A phenylalanine in a helix near the C-terminus lay at the centre of the site on the target, phosphoheptose isomerase from Solidesulfovibrio magneticus, flanked by a proline-rich loop and a run of aliphatic side chains.

Target sequence: MSENALRLIASYVEEAAAARARFFTDHAELVDAAARTMAVALARGGKILFCGNGGSAADAQHLAAEFVNRFELERPPLPALALTTDSSALTAIGNDYGFDRVFAKQVQALAGPSDVVVGISTSGNSPNVLAALRAARDKGCVTVGLAGRNGAIVPLCDYALLVPSDRTAHIQEVHATIGHLLCKLVDHYLFEAVMELGPYLEDH

Starting minibinder, 91 residues: MTIKERVEEKLKEVEPVLWFLAKLFAEWDGEPDDDDKLSYDLIVEPAEKEGQDVYYVRIQFTDRFWLNGYAYVDEEDNIVELRLRVRHRPR

Computed backbone of the complex, before any changes:
């Protein structure tokens, strides 16, 4: 391995670690609040819908599986679905209505007011993710956004989880950590420390 | 009030979660569910935890799934803290 390659590895790892550390220094409470709201939504019969493009489409599928199967805790399945996996829906909607609509039309068909829609966009500006979050808001869903520093996504989210990095790869790595923590915290509130959700359940 | 009744009052703080767990566990185990009545068996027994006198609490939803933990009390048996987690028996 060349000396330049070793420096590339070290620089990448150091910068990725710094972005992750800065995000959680500033936003751990926001991650916790998002997870509590997701746990309440599930307790009220809702489900979680995930969407994103490219690596974030893989993230959507990955995170939905953590809820349906499990992350770490052995427990019954929680209702979640990635909107990124049905190639018939994606190609039909994309062909007939444009690719900006591929997630929004699925939200319109599947989401109800007790549901949570999680939009994943490292740029914060992916048109099909923005359209999905707008559709979710119109249906009364809770909206969660995973993004980079900023973007048009921010005003569409009840919880905007913004990674302080300009590097797509580092942003995606922090998004994976956030997603695992959202699942771990939902498991915590619903199954491991059942009484802790109490203050957040009574909205009258 | 008995200690069991005090535990029942404390559980009201998370009643929506109890309904959620009851339905989830009944469905998972293939047992009948009653949409009109939250059903579980509550057991409260004196216990000791880390040198402190407490009450063991178990909330049985199905054959395979329950909550258990401890109620921590003051000198008048008022519940200061109730810690509960889901437990299960493997299939």
């Amino acid at each position: 391995m060349s000396e330049n390659a070793l420096r590339l590895i070290a620089s990448y790892v150091e910068e990725a670690a710094a972005a992750r550390a800065r995000f959680f220094t500033d936003h751990a409470e926001l991650v916790d609040a998002a997870a509590r709201t997701m746990a309440v939504a599930l307790a009220r019969g809702g489900k979680i819908l995930f969407c994103g493009n490219g690596g974030s489409a893989a993230d959507a599928q990955h995170l939905a599986a953590e809820f349906v199967n499990r992350f770490e805790l052995e427990r019954p399945p929680l209702p979640a679905l990635a909107l990124t996996t049905d190639s018939s829906a994606l190609t039909a909607i994309g062909n007939d209505y444009g690719f900006d609509r591929v997630f929004a039309k699925q939200v319109q068909a599947l989401a109800g007011p007790s549901d949570v829609v999680v939009g994943i966009s490292t740029s914060g500006n992916s048109p099909n993710v923005l359209a999905a979050l707008r559709a979710a808001r119109d249906k009364g869903c809770v909206t969660v956004g995973l993004a980079g520093r900023n973007g048009a996504i921010v005003p569409l989210c009840d919880y905007a989880l913004l990674v302080p990095s300009d590097r797509t790869a580092h942003i995606q790595e922090v998004h994976a950590t956030i997603g695992h923590l959202l699942c771990k915290l939902v498991d915590h509130y619903l199954f491991e420390a059942v009484m802790e959700l109490g203050p957040y359940l009574e909205d009258h | 009030m008995t200690i069991k009744e005090r535990v029942e009052e404390k559980l009201k703080e998370v009643e929506p979660v109890l309904w959620f767990l009851a339905k989830l566990f009944a469905e998972w185990d293939g047992e009948p569910d009653d949409d009109d009545k939250l059903s579980y068996d509550l057991i409260v027994e004196p216990a000791e935890k880390e040198g402190q006198d407490v009450y063991y609490v178990r909330i049985q939803f199905t054959d395979r799934f329950w909550l258990n933990g401890y109620a921590y009390v003051d000198e008048e048996d008022n519940i200061v803290e109730l810690r509960l987690r889901v437990r299960h028996r493997p299939r």

All structures and binding changes were computed, not measured. The binder's first helix lay across target Phe191, reaching from Pro76 and Pro77 to Val194, Met195 and Leu201. Its fourth strand formed backbone hydrogen bonds with target Phe191 and Val194. Each mutant was built on and compared with the template, the best design up to that point.

With K10Y and V14M, predicted affinity was lower. In the first helix, Tyr10 leaned more fully on target Met195 than lysine had, and Met14 added target Gly198 to the valine's contacts. However, binder Pro16 and Val17 lost contacts and binder Arg85 lost its salt bridge, suggesting that the added bulk shifted the binder.

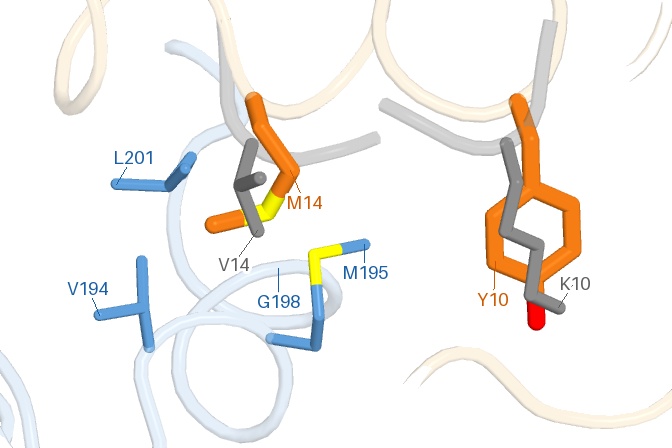
V14M and K10Y, with old side chains in gray, new ones in orange, and target Val194, Met195, Gly198 and Leu201 in blue. Each close-up shows one of several predicted models, with close polar atoms joined by dashes; the discussion ignores those that don't recur across predictions.

Combining L21I, L84Y and V86D sent computed binding far down. Helix residue 21 lost target Val194, and strand residues 84 and 86 lost their backbone hydrogen bonds to the target. A charged aspartate probably suited the face of target Phe191 poorly, although its effect was not isolated.

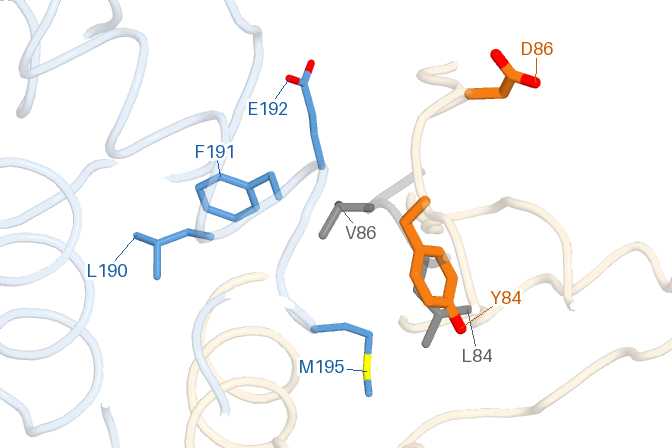
L84Y and V86D beside target Leu190, Phe191, Glu192 and Met195.

The V17Y mutant greatly underperformed the template in silico. Valine had rested against target Val194 and Leu201, whereas tyrosine exchanged Leu201 for Leu190 and hydrogen-bonded to its backbone. Binder Val14, Pro16 and Phe20 all lost contacts, as though the long ring had propped the helix away.

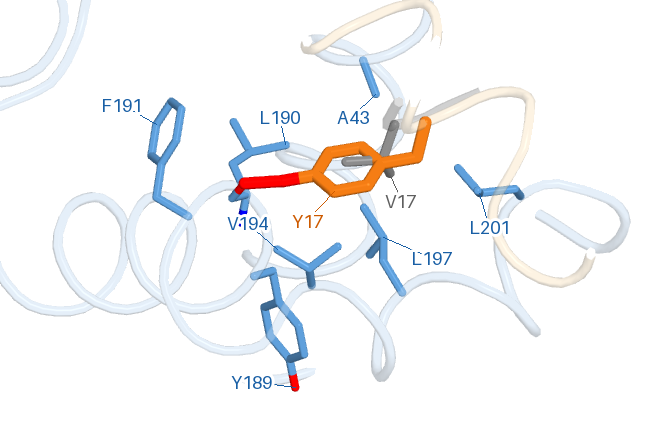
V17Y among target Leu190, Val194, Leu197 and Leu201.

For V17W with L84I, predicted affinity was probably lower. Trp17 also bonded to the backbone of target Leu190, and Ile84 preserved the strand pairing while moving from target Met195 to Val194. The same neighbouring helix contacts disappeared as with tyrosine, again suggesting crowding at position 17.

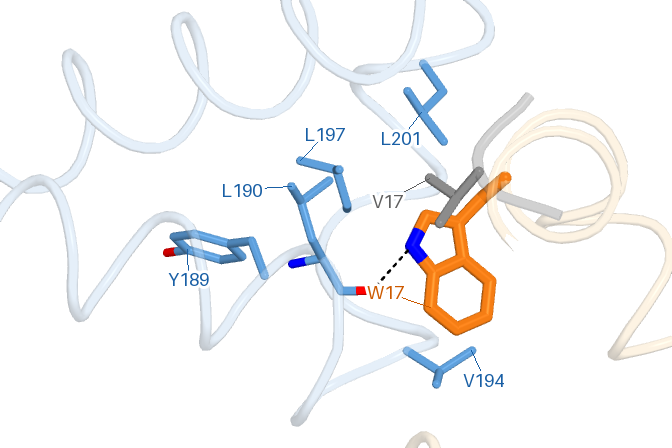
V17W with target Tyr189, Leu190, Val194, Leu197 and Leu201.

F20M left computed binding about the same. Methionine retained this helix position's contacts with target Ala43 and Leu190 but not Leu42, so a flexible nonpolar chain seemed an adequate stand-in for the ring. The template kept phenylalanine.

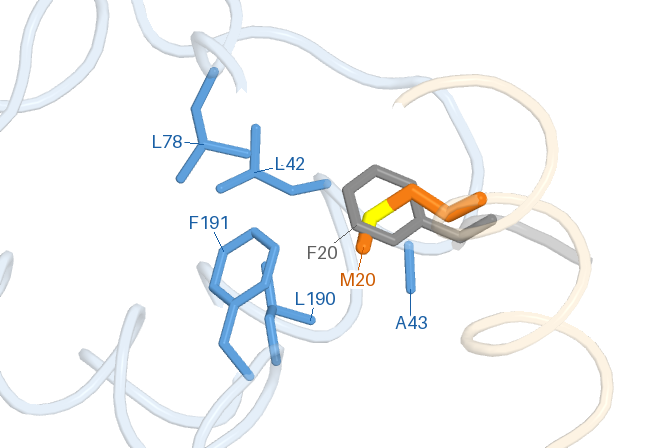
F20M near target Leu42, Ala43, Leu78 and Leu190.

The mutant carrying L11F, W28L and L82Y roughly matched the template in silico and was not retained. Phe11 settled against target Met195, and strand residue Tyr82 gained hydrogen bonds to the target backbone at Ala193, Met195 and Glu196. These gains may have been offset as Leu28 lost target Pro77 and binder Leu84 lost its backbone bond.

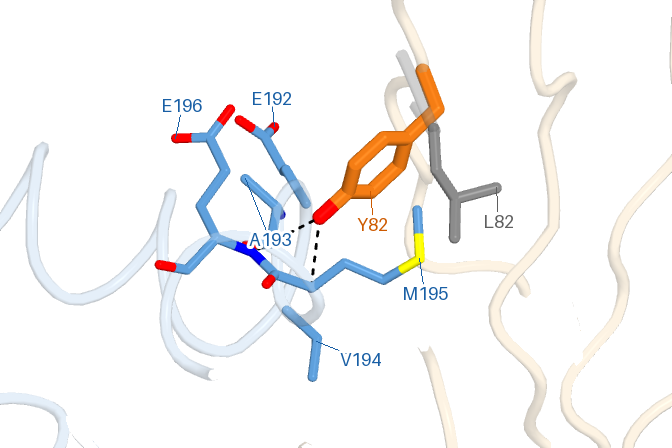
L82Y near target Ala193, Met195 and Glu196, with the old binder laid onto the new pose.

With W28Y, predicted affinity was higher, and this mutant became the template. Both rings reached from the first helix to target Pro76 and Pro77, so the contacts did not explain the gain. Aromatic faces stack well on proline, and the smaller ring may simply have fitted better.

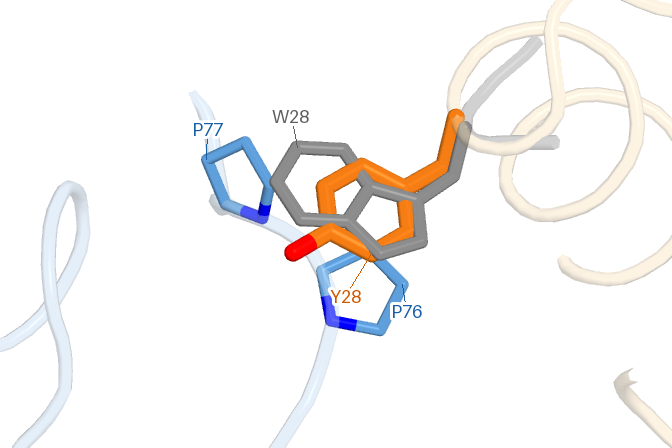
W28Y beside target Pro76 and Pro77.

Together, L11A, L21Y and L82S drove computed binding sharply down. The binder could not be placed reliably, leaving the new contacts unknown. In the template, Leu21 had sat on target Phe191 and Val194, while Leu82 and, marginally, Leu11 met target Met195. Crowding the centre, trimming the edge, or both could have been responsible.

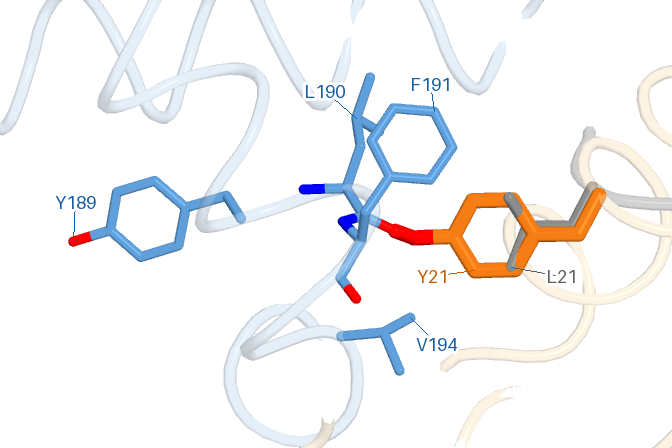
L21Y with target Tyr189, Leu190, Phe191 and Val194.

Y28L underperformed in silico. Leucine touched target Pro76 but no longer Pro77, and binder Phe65 and His88 also let go of that loop. A flat ring apparently covered the proline pair better than a branched chain did.

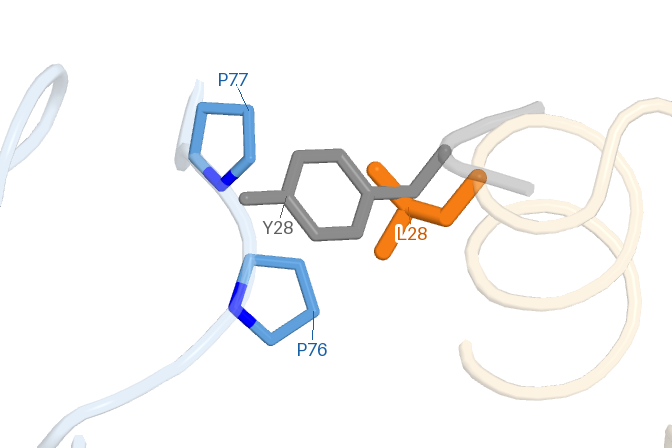
Y28L beside target Pro76 and Pro77.

On introducing V17H and F25Y, computed binding went up, and both substitutions entered the template. His17 kept target Val194, exchanged Leu197 for Leu190, and hydrogen-bonded to the backbones of Leu190 and Val194. Further along the helix, Tyr25 spanned target Pro76 and Phe191, where phenylalanine had met only the proline. This mutant alone could not apportion the gain.

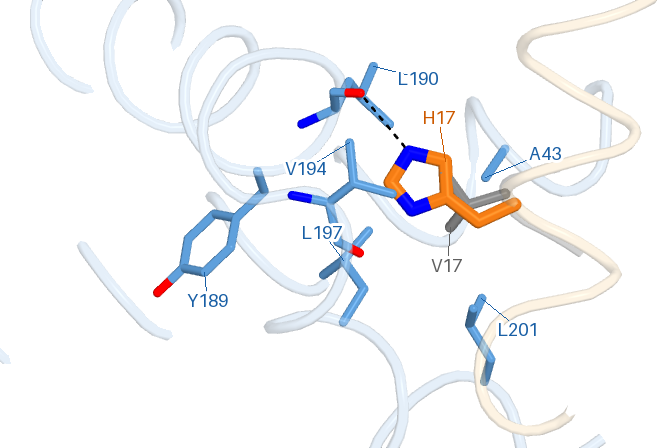
V17H among target Ala43, Leu190, Val194 and Leu197.

H17I with L67M left predicted affinity essentially unchanged, and the template stood. Ile17 gave up the hydrogen bonds and target Leu190 but reached Leu201, while Met67 in the third strand touched target Val194 as leucine had. The histidine's polar contacts thus appeared replaceable by nonpolar packing.

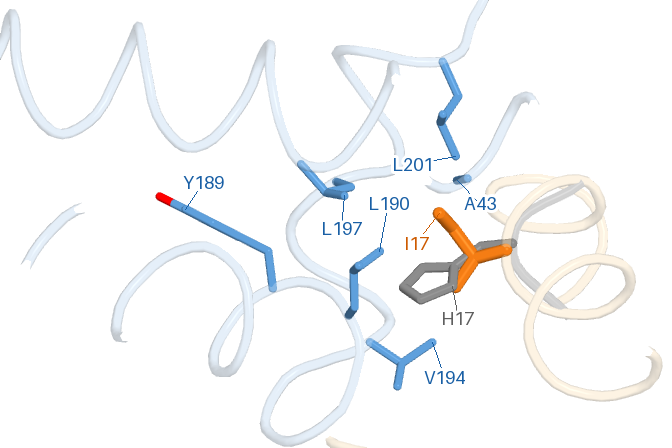
H17I among target Leu190, Val194, Leu197 and Leu201.

After L18W, computed binding went down. Leu18 in the first helix had only grazed target Val194, and tryptophan found no lasting contact with the target. The interface contacts offered no clear reason for the decline.

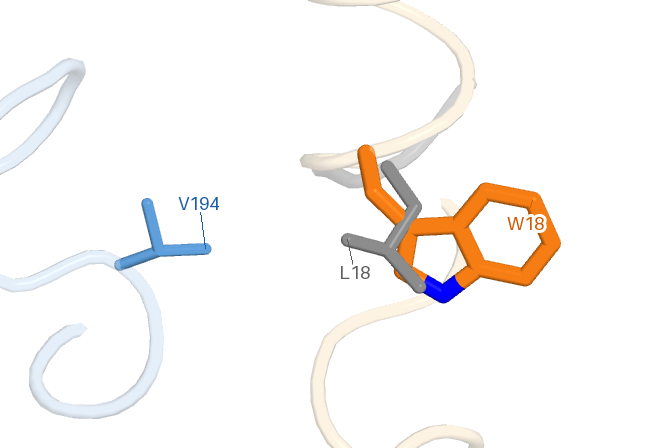
L18W with target Val194.

The pair F20Y and R85H gave lower predicted affinity. Tyr20 kept target Leu42, Ala43 and Leu190, and His85 stayed against target Glu192. A hydroxyl in a nonpolar patch or the loss of positive charge beside glutamate could each have been costly, but the two were not separated.

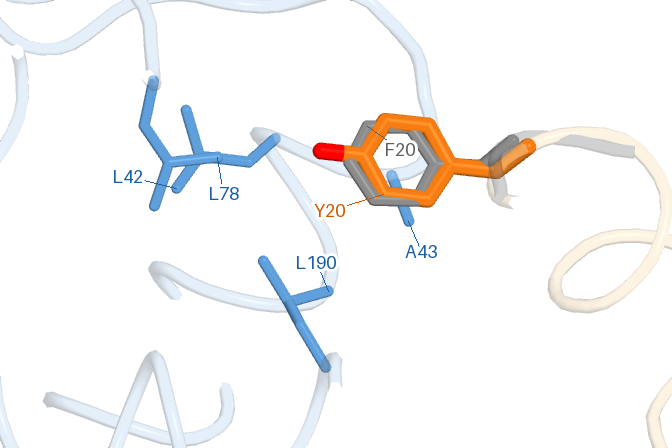
F20Y near target Leu42, Ala43, Leu78 and Leu190.

Y25L underperformed by a wide margin in silico. Leucine held target Pro76 but lost Phe191, and the return of binder Arg85's salt bridge to target Glu192 did not compensate. This single substitution suggested that a ring bridging the target's loop and helix was a major support of the interface.

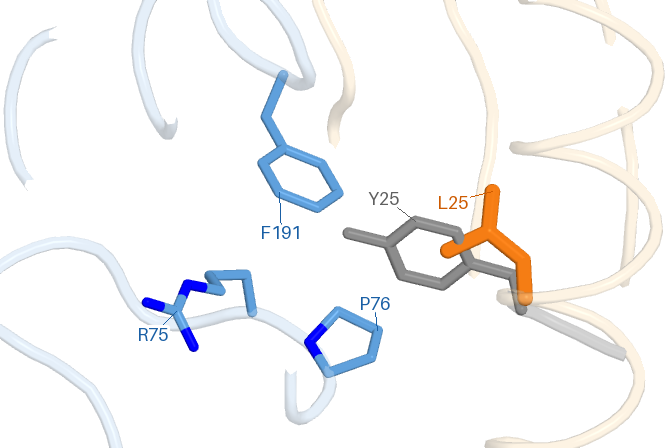
Y25L beside target Arg75, Pro76 and Phe191.

With H17M, Y25V and Y28L, predicted affinity was far lower. Met17 lay against target Leu190 and Val194 without hydrogen bonds, Val25 made no persistent contact, and Leu28 lost target Pro77. Removing either tyrosine had already been unfavorable, so their joint loss was a likelier cause than the methionine.

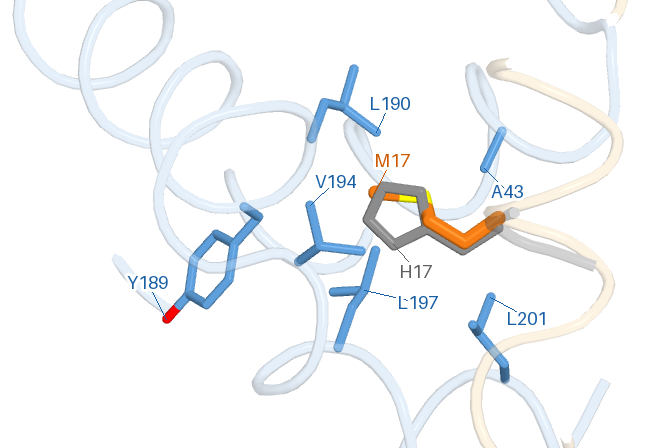
H17M among target Ala43, Leu190, Val194 and Leu201.

P16I, D33F and D53E together nudged computed binding up, and all were carried forward. Pro16 had skimmed target Ala43, and Ile16 also brushed Arg44 and Leu201. Binder positions 33, in a loop, and 53, in the second strand, had no stable target contact before or after. Replacing proline may have steadied the helix, but the contacts did not account for the slight gain.

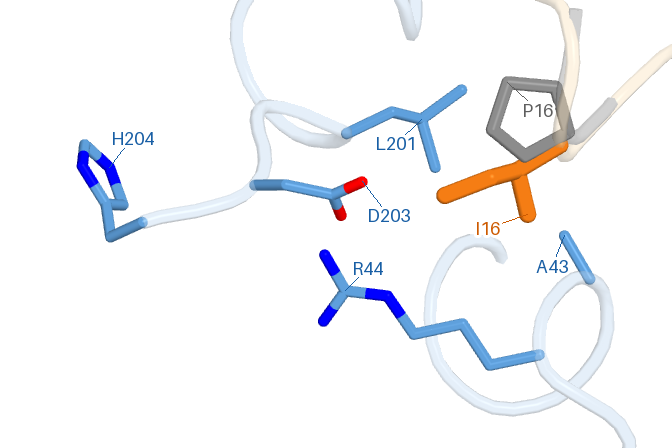
P16I near target Ala43, Arg44 and Leu201.

The H17L mutant performed on a par with the template in silico, and histidine was kept. Leucine lost the hydrogen bonds but retained target Leu190 and Val194 and added Leu197, while binder Ile16 packed more fully. Fit seemed to matter more here than hydrogen bonding, indirectly pointing to Tyr25 in the earlier joint gain.

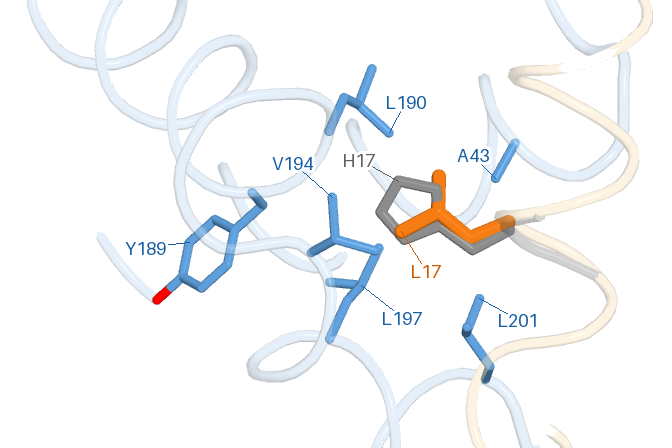
H17L among target Leu190, Val194, Leu197 and Leu201.

The best design overall carried P16I, V17H, F25Y, W28Y, D33F and D53E. Its interface was confidently modelled, and its predicted affinity was far higher than that of the starting binder.

Final sequence: MTIKERVEEKLKEVEIHLWFLAKLYAEYDGEPFDDDKLSYDLIVEPAEKEGQEVYYVRIQFTDRFWLNGYAYVDEEDNIVELRLRVRHRPR

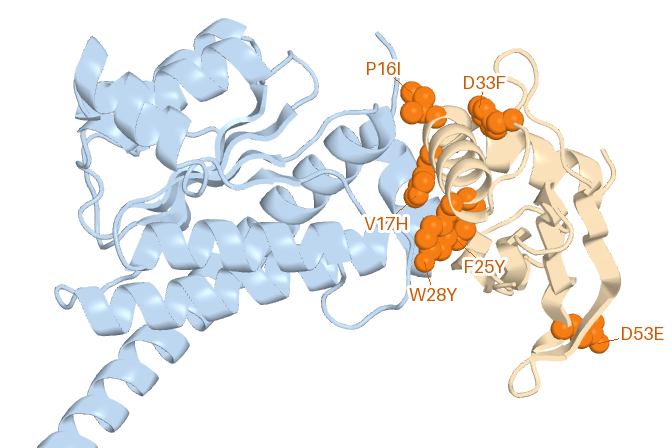
The final complex, with the target in pale blue, the binder in pale orange, and side chains that differ from the start as orange spheres.

Overall, the predictions favored a largely nonpolar helix face beside a strand paired with the target backbone. On the helix, they preferred tyrosine at 25, bridging target Pro76 and Phe191, and at 28, covering Pro76 and Pro77. Position 17 accepted a medium-sized histidine, leucine or isoleucine against target Val194, and position 20 took phenylalanine or methionine against target Ala43 and Leu190. Binder Val14, Leu21, Leu24, Leu67 and Leu82 completed the nonpolar surface. On the strand, Leu84 and Val86 supplied the backbone hydrogen bonds, with Arg85 beside target Glu192. The predictions disfavored aliphatic replacements for either tyrosine and large rings at 17 or 18, even when a ring added a hydrogen bond. On the weaker evidence of combined substitutions, they also argued against extra bulk at 14 or 21 and against changes that disrupted the strand pairing.